Side-chain requirements of a minibinder for a periplasmic substrate-binding protein

A broad, partly nonpolar protein surface poses a problem of chemical matching: a binder must cover its aliphatic and aromatic groups while accommodating the charges among them. The target here, a substrate-binding periplasmic transport protein from Enterobacterales, offers such a surface, built mainly from helices and bordered by loops. The binder has 65 residues and three helices. All structures and outcomes below are computed, and none has been confirmed by experiment.

Target sequence: MAFSVGEEELRGIDTKPLVGNLAAWNYFESVDNPTNQAFVADYKAYAKAHKLPNADTVVTNDPMEATYVGIHMWAQAVEKAGTTDVDKVRAAMAGQSFKAPSGFTLTMDATNHHLHKPVMIGEIEGNGQFNVVWQTEEPVRAQPWSPFIAGNDKKPDQPMKTASN

Starting binder sequence: SFDFFDNFESPEDILEYFLEIMGGFLDEKIIEYLRESVEDEENGEEFFRFFYRMFGDDFEFIFNQ

Here is the predicted structure of the unmutated complex.
């Protein structure tokens, strides 16, 4: 069975049975860099100031980071284009770079408008966080690295193949 | 999937839902750009089609949390 779990899912459950399971994402809250420290701190301060539900235990995750990156790169392109016209902004997106909370500088591919991102493998810890045990050295073309790897049995289904590039 | 946006009546409705989730991460200036982008309904529809094409499943996942 495919298992897709991030920090938001872990904060609502007992994580002890899940310790040691692996997940693949482009970002984990636990990555140790100054950009992520600011990103996480800003969200937690916002949640507290605005009294969001369970504000003391809010977390960031891959979908939040990805959306944050995308909107900021789009805003950079709006400023470059001098307009919010979609065709002009799309043209200005090509080659845009952004220093992401993942700790990597991401660049928008000029030919297909895809964002190349790092791939990370995180191991679930008892505190509802992940320990990053492996990551790419630089952003890569998006490949399906399946979050379906289960660490409980130590061997995922052997007949399944993942693309390697 | 692109058909995800069929659940909303307008790009402005999509933006309001998005801002309830992500507004805390965004400077007022960026929010103003977003609101300007959806003032014209055709431009707003093209913006979300482009944004979804560019950021795909991660963007849709936020809306389903």
């Amino acid at each position: 069975m495919a298992f897709s779990v991030g920090e938001e899912e872990l904060r609502g459950i007992d994580t002890k049975p899940l310790v040691g399971n692996l997940a693949a994402w482009n970002y984990f809250e636990s990555v140790d860099n100054p950009t992520n420290q600011a990103f996480v701190a800003d969200y937690k301060a916002y949640a507290k100031a605005h009294k969001l539900p369970n504000a003391d235990t809010v977390v960031t995750n891959d979908p939040m980071e990805a959306t944050y990156v995308g909107i900021h790169m789009w805003a950079q392109a709006v400023e470059k284009a001098g307009t919010t016209d979609v065709d002009k902004v799309r043209a200005a997106m090509a080659g845009q770079s952004f220093k992401a909370p993942s700790g990597f500088t991401l660049t928008m591919d000029a030919t297909n408008h895809h964002l190349h991102k790092p791939v990370m493998i995180g191991e679930i810890e008892g505190n509802g966080q992940f320990n990053v045990v492996w990551q790419t050295e630089e952003p890569v073309r998006a490949q399906p690295w399946s979050p379906f790897i289960a660490g409980n049995d130590k061997k995922p289904d052997q007949p399944m193949k993942t693309a390697s590039n | 999937s692109f058909d995800f946006f069929d659940n909303f009546e307008s790009p402005e409705d999509i933006l309001e839902y998005f801002l309830e989730i992500m507004g805390g991460f965004l400077d007022e200036k960026i929010i103003e750009y977003l609101r300007e982008s959806v003032e014209d309904e055709e431009n707003g529809e093209e913006f979300f089609r482009f944004f979804y094409r560019m950021f795909g499943d991660d963007f849709e996942f936020i809306f389903n949390q």

Each design is made from, and compared with, the best one so far, called the current lead. Substitutions always lie in the binder, and their contact partners in the target.

Design 1. In the Tyr17Lys + Asp58Ser + Phe61Tyr variant, the predicted interaction with the target is strengthened. On helix 3, Asp58 forms a salt bridge with target Lys117 but lies near the like-charged Asp62; serine gives up both and rests against Pro63. Tyr61 keeps the phenylalanine's contact with Pro63 and adds hydrogen bonds to Glu9 and Asn61. Position 17 makes no steady contact. Relieved repulsion and new polar bonds may both contribute, and this design becomes the current lead.

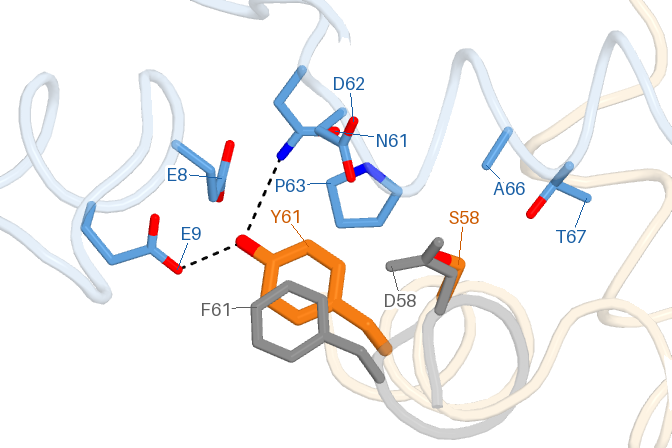
Asp58Ser and Phe61Tyr near target Glu9, Asn61, Asp62 and Pro63, with old side chains gray, new ones orange and target residues blue. Each close-up shows one of several predicted models, with close polar atoms joined by dashes; the text follows the consensus of the predictions, so the two can differ.

Design 2. Leu19Tyr + Phe59Val has a modelled loss as its consequence for complex formation. Position 19 on helix 1 keeps its backbone hydrogen bond to target Tyr46, and position 59 still only grazes Thr67. Binder Ser37 leaves Trp74, but the substituted residues' own contacts do not explain the result.

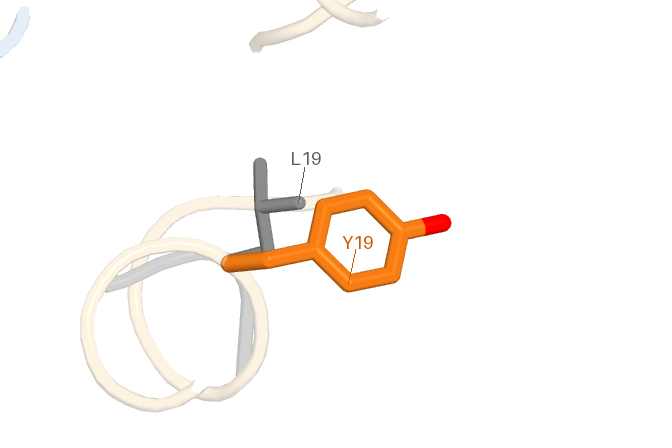
Leu19Tyr, with no target residue close enough to be drawn.

Design 3. Computationally, the binder carrying Leu19Glu + Phe47Asn + Phe51Ile + Gln65Asp binds far less favorably than the current lead. On helix 3, Asn47 abandons the phenylalanine's contact with target Trp74, and Ile51 moves toward that ring from Gly70 and Ile71. Glu19 loses the bond to Tyr46, Asp65 makes no steady contact, and the binder shifts. Removing two aromatic rings from a nonpolar patch is a plausible cause.

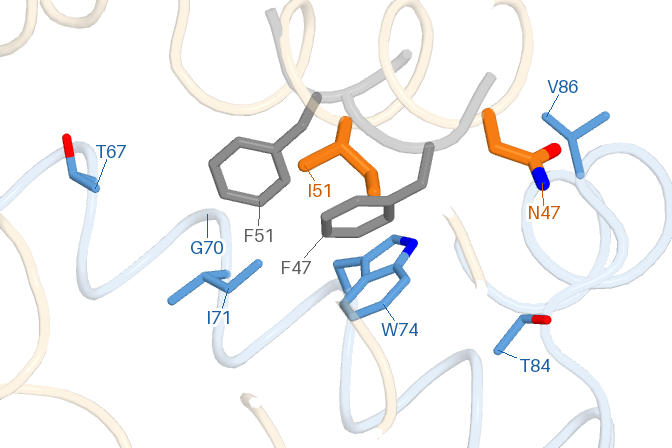
Phe51Ile and Phe47Asn near target Gly70, Ile71 and Trp74.

Design 4. Under Lys29Ala + Tyr33Glu + Ile62Val, predicted affinity goes down. On helix 2, Ala29 forfeits a salt bridge with target Glu79. Tyr33 covers Trp74, Ala75 and Val78 and hydrogen-bonds to Glu79, whereas glutamate reaches only Val78 and brings negative charge to an acidic neighborhood. Val62 retains Thr67 but loses Pro63 and Met64.

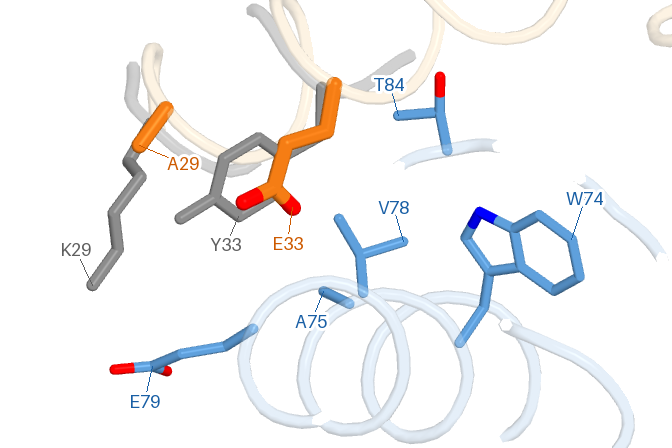
Tyr33Glu and Lys29Ala near target Trp74, Ala75, Val78 and Glu79.

Design 5. For Phe25Asp + Leu26Trp + Ser37Tyr + Met54Ser, the computed verdict is far worse. Phe25 of helix 1 sits among target Phe39, Tyr43, Met64 and Tyr68, a largely aromatic cluster that aspartate does not engage. Ser54 trades methionine's packing against Met108 and His113 for a bond to the His113 backbone. Trp26 stays against Ile71, Tyr37 adds hydrogen bonds to Trp74 and Thr84, and the binder shifts. The new polar bonds apparently cannot replace the lost nonpolar contact.

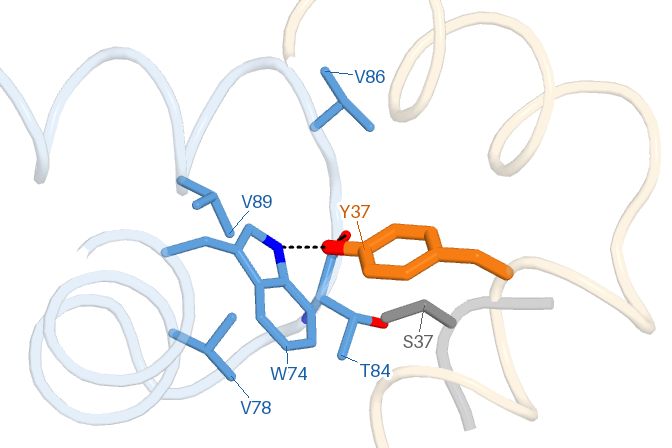
Ser37Tyr near target Trp74, Val78, Thr84 and Val86.

Design 6. In the Ser37Arg + Tyr61Leu variant, the modelled interaction is weakened. Arg37 extends from target Trp74 to Thr84 and Val86 and bonds to the Thr84 backbone, while binder Asn43 loses its bonds to that loop, suggesting crowding. Leu61 keeps Pro63 but cannot hydrogen-bond to Glu9 or Asn61.

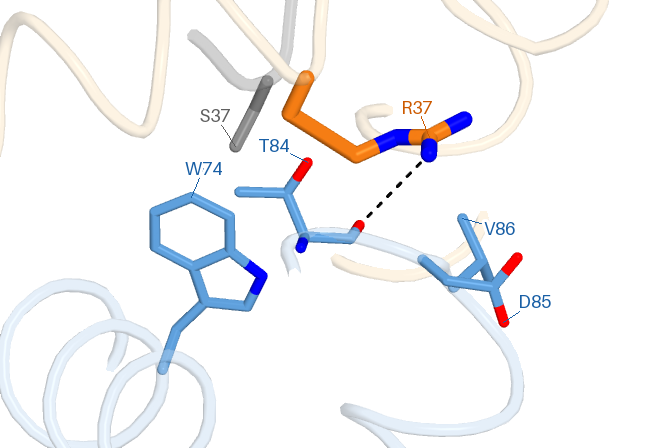
Ser37Arg near target Trp74, Thr84 and Val86.

Design 7. The predicted consequence of Leu19Met + Phe25Gln + Met54Asp + Ser58Ala for complex formation is a loss. Gln25 remains among the target's aromatic rings but loses Met64, and Asp54 leaves Met108 and scarcely reaches His113. Met19 loses the bond to Tyr46, while Ala58 still meets Pro63. As in design 5, polar groups at 25 and 54 seem poor partners for these nonpolar surfaces.

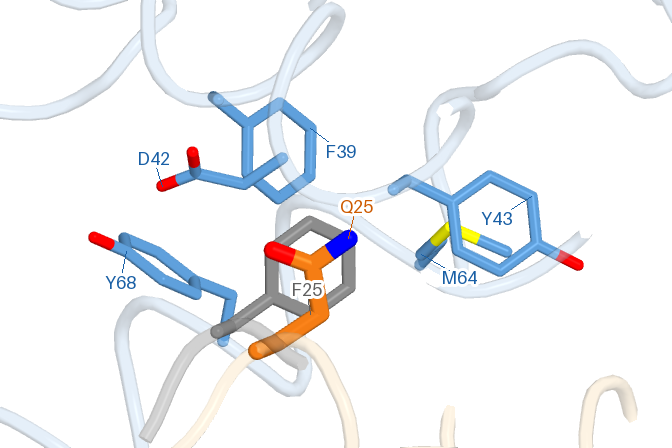
Phe25Gln near target Phe39, Tyr43, Met64 and Tyr68.

Design 8. Computationally, Ile21Phe + Ile30Asn + Tyr61Gln binds less favorably than the current lead. Position 21 stays marginal. Asn30 replaces packing against target His72 with a hydrogen bond, and Gln61, although polar, reproduces neither of the tyrosine's bonds. Binder Tyr33, Leu34 and Ser37 all stop packing against Trp74, which suggests that helix 2 is less well seated.

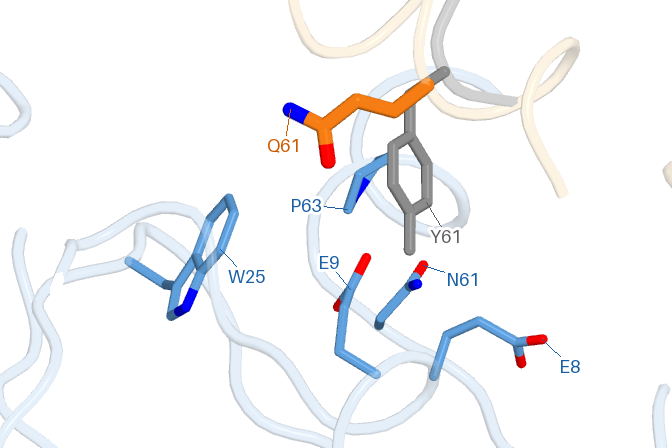
Tyr61Gln near target Glu9, Asn61 and Pro63.

Design 9. With Phe25Leu + Ile30Thr + Ile62Asn, expected affinity falls. Leu25 retains the contacts with the target's aromatic cluster, Thr30 loses His72, and Asn62 exchanges nonpolar contact for hydrogen bonds to Thr67 and the Pro63 backbone. Helix 2 again loses packing against Trp74. Since this accompanies both polar replacements of Ile30, the isoleucine may help position its helix.

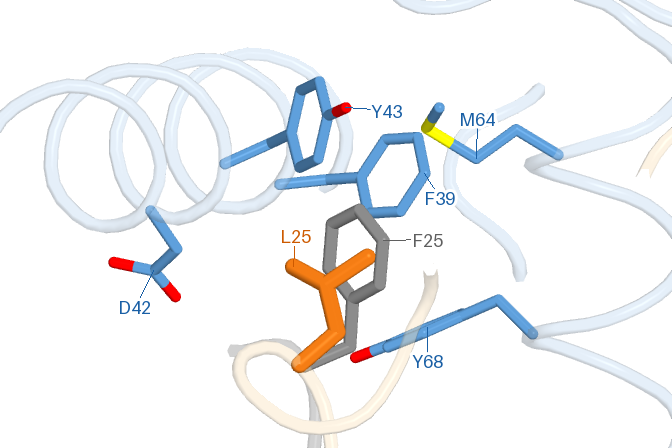
Phe25Leu near target Phe39, Asp42, Tyr43, Met64 and Tyr68.

Design 10. Glu36Asp + Ser37Val is predicted to make essentially no difference. Asp36 adds a hydrogen bond to target Thr84, and Val37 touches Thr84 as well as Trp74. This end of helix 2 appears to tolerate compact side chains, but the current lead stands.

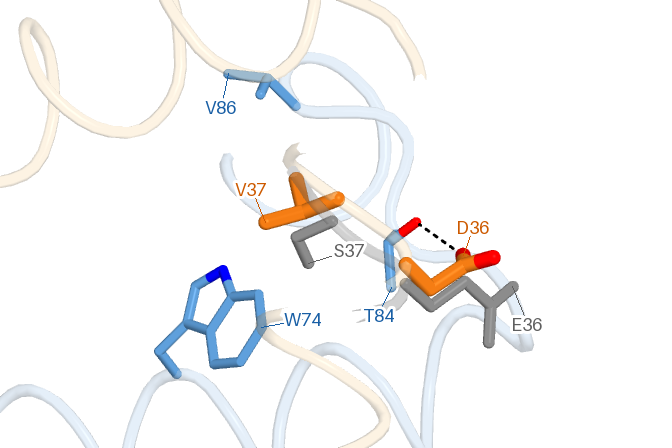
Ser37Val and Glu36Asp near target Trp74, Thr84 and Val86.

Design 11. In the Tyr33Leu + Glu36Arg + Glu46Gln + Ser58His variant, the computed interaction is weakened. Leu33 keeps target Trp74 and Val78 but loses Ala75 and the hydrogen bond to Glu79, and Arg36 largely withdraws from Thr84. Gln46 preserves contact with Val86. His58 gains a bond to Asp62, which seemingly does not offset the losses on helix 2.

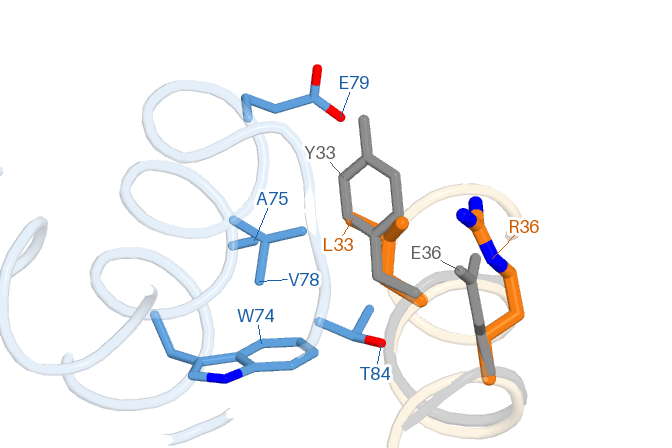
Tyr33Leu and Glu36Arg near target Trp74, Val78, Glu79 and Thr84.

Design 12. For complex formation, Leu26Ile + Asn43Leu + Tyr61Phe brings no appreciable modelled change, and is not retained. Ile26 still meets target Ile71. Leu43 gives up the bonds to the Thr84 and Val86 backbone, and Phe61 those to Glu9 and Asn61. These bonds therefore look dispensable here, although new contacts elsewhere may compensate; at 61, the ring against Pro63 may matter more.

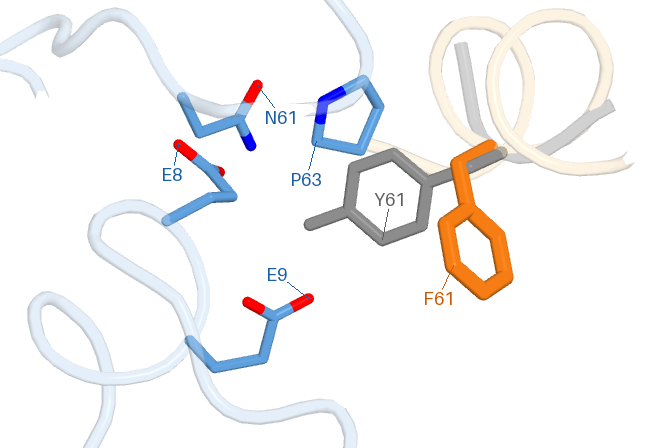
Tyr61Phe near target Glu9, Asn61 and Pro63.

Design 13. Computationally, the binder carrying Phe18Tyr + Glu20Gln + Lys29Ala binds far less favorably, and in a different orientation. Tyr18 keeps target Ile71 but loses Thr67, Gln20 loses a backbone bond to Tyr46, and the Glu79 salt bridge disappears. A hydroxyl may be unwelcome on the nonpolar surface facing position 18, but the rearrangement obscures individual effects.

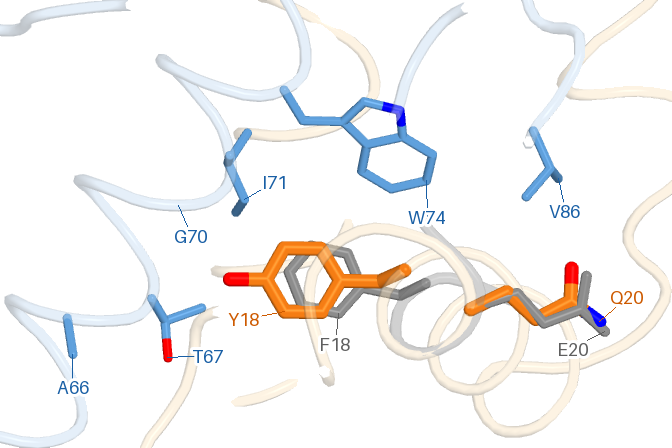
Phe18Tyr and Glu20Gln, with the old binder laid onto the new pose, and target Thr67, Gly70, Ile71 and Trp74.

Design 14. Under Leu19Met + Gly23Met + Ile62Val, predicted affinity goes down. Met19 loses the bond to target Tyr46, Met23 finds no steady partner, and binder Phe18 leaves Ile71. Val62 keeps only Pro63, losing Met64 and Thr67. As in design 4, valine seems too short to span the surface that isoleucine covers.

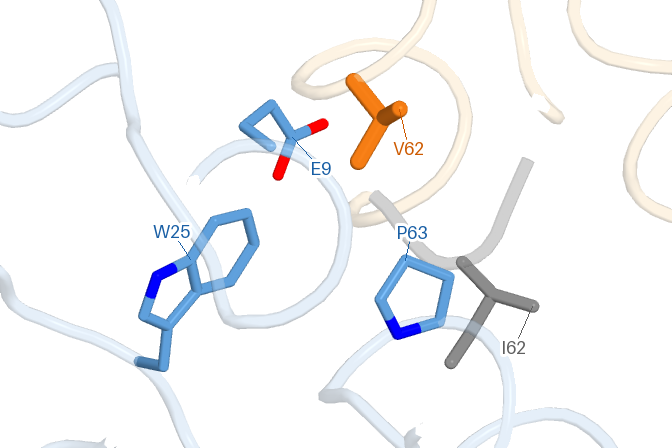
Ile62Val, with the old binder laid onto the new pose, and target Glu9, Trp25 and Pro63.

Design 15. For Tyr33Trp + Phe50Gly, the computed verdict is worse. Trp33 preserves the nonpolar contacts but not the hydrogen bond to target Glu79. Gly50 vacates Arg90 and Met93, and glycine may also destabilize helix 3. Binder Leu26, Ile30 and Leu34 lose contacts too.

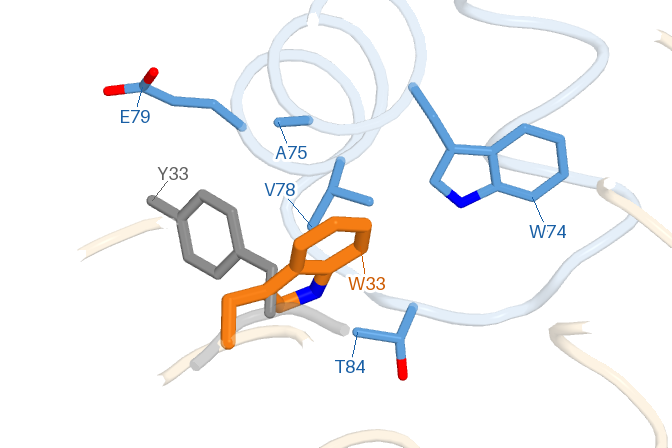
Tyr33Trp near target Trp74, Ala75, Val78 and Glu79.

Design 16. In the Leu19Met + Glu46Ala + Phe50Gln + Ser58Thr variant, the predicted interaction is roughly preserved. Met19 only brushes target Tyr46, Ala46 still meets Val86, and Thr58 adds Ala66 to its Pro63 contact. Gln50 loses Met93 but lies against Val86 and Arg90, so an aromatic ring seems not to be obligatory there. The current lead is unchanged.

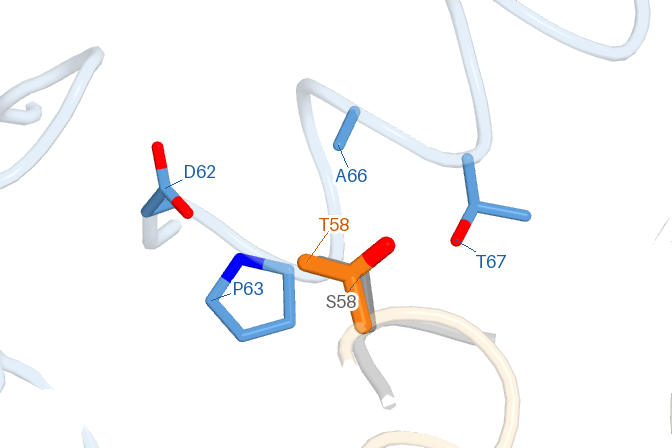
Ser58Thr near target Asp62, Pro63 and Ala66.

Design 17. The modelled consequence of Leu34Phe + Phe51Leu + Phe59Leu for complex formation is a loss. Phe34 adds target Ile71 to its Trp74 contact, but Leu51 no longer reaches Gly70 or Ile71. Position 59 remains marginal. Together with design 3, this suggests that a ring at 51 is needed to fill the space over the target's glycine.

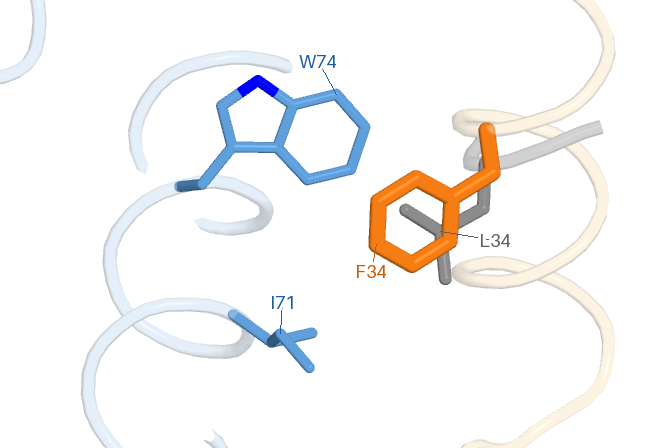
Leu34Phe near target Ile71 and Trp74.

Design 18. Computationally, Ser37Ala + Phe59Leu binds more favorably than the current lead, and replaces it. Ala37 fits against target Trp74 and Thr84, where a methyl group plausibly suits better than a hydroxyl. Leu59 still only skims Thr67, but binder Phe51 gains contact with Thr67 and Phe55 with Leu115, while Tyr61 loses its bond to Asn61. Neither substitution can be credited alone.

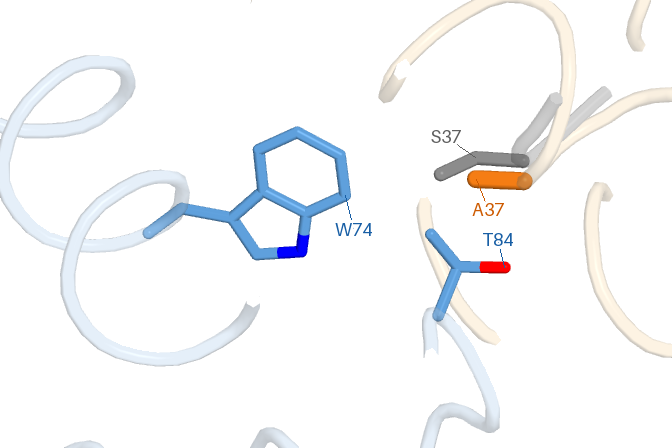
Ser37Ala near target Trp74 and Thr84.

Design 19. Under Asn7Arg + Phe18Leu + Phe50Tyr + Asp57Glu, predicted affinity goes up, and the substitutions are retained. Tyr50 keeps target Arg90 and Met93 and adds packing and a hydrogen bond with His113. Leu18 holds Ile71 without Thr67, so that contact appears expendable. Arg7 and Glu57 have no steady partners. Tyr50 offers the clearest explanation, although it is not tested alone.

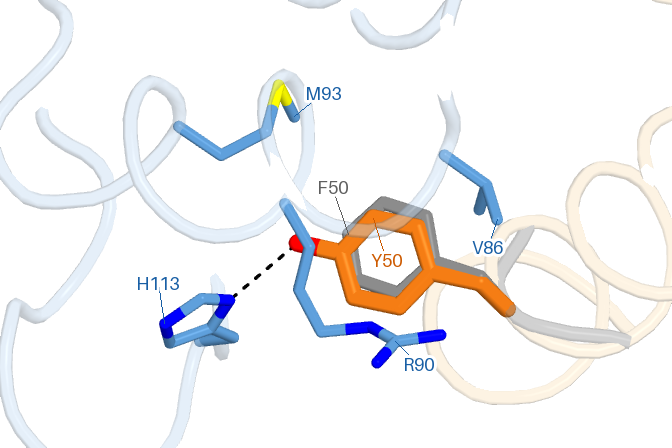
Phe50Tyr near target Val86, Arg90, Met93 and His113.

Design 19 is the best overall, combining the substitutions of designs 1, 18 and 19. Its interface is modelled with confidence, and its predicted binding is far better than that of the starting binder.

Final binder sequence: SFDFFDRFESPEDILEKLLEIMGGFLDEKIIEYLREAVEDEENGEEFFRYFYRMFGESLEYIFNQ

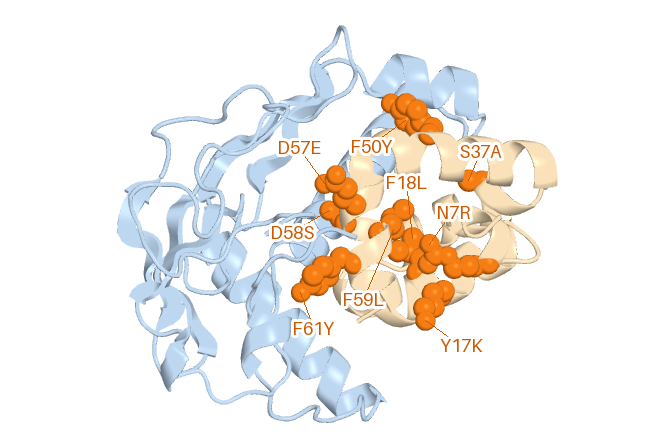
The final complex, with the target pale blue, the binder pale orange and side chains that differ from the start as orange spheres.

Because every design changes several residues, the preferences of this target remain inferences. The predictions favor continuous nonpolar cover of the target helix running from Pro63 to Glu79 and of the adjacent aromatic cluster. On the binder, this means Phe25 in that cluster, Phe47 against Trp74, Phe51 over Gly70 and Ile71, isoleucine at 30 and 62, a nonpolar residue at 18, and Met54 against Met93 and Met108.

At the margins, they favor tyrosines that can both pack and hydrogen-bond: binder Tyr33 with target Glu79, Tyr50 with His113 and, less decisively, Tyr61 with Glu9. Lys29 complements Glu79, while small, uncharged residues suit position 37 beside Trp74 and position 58 near Asp62. They disfavor polar or shortened replacements in the nonpolar core, bulky side chains at 37, glycine at 50, and new hydrogen bonds obtained at the expense of close packing.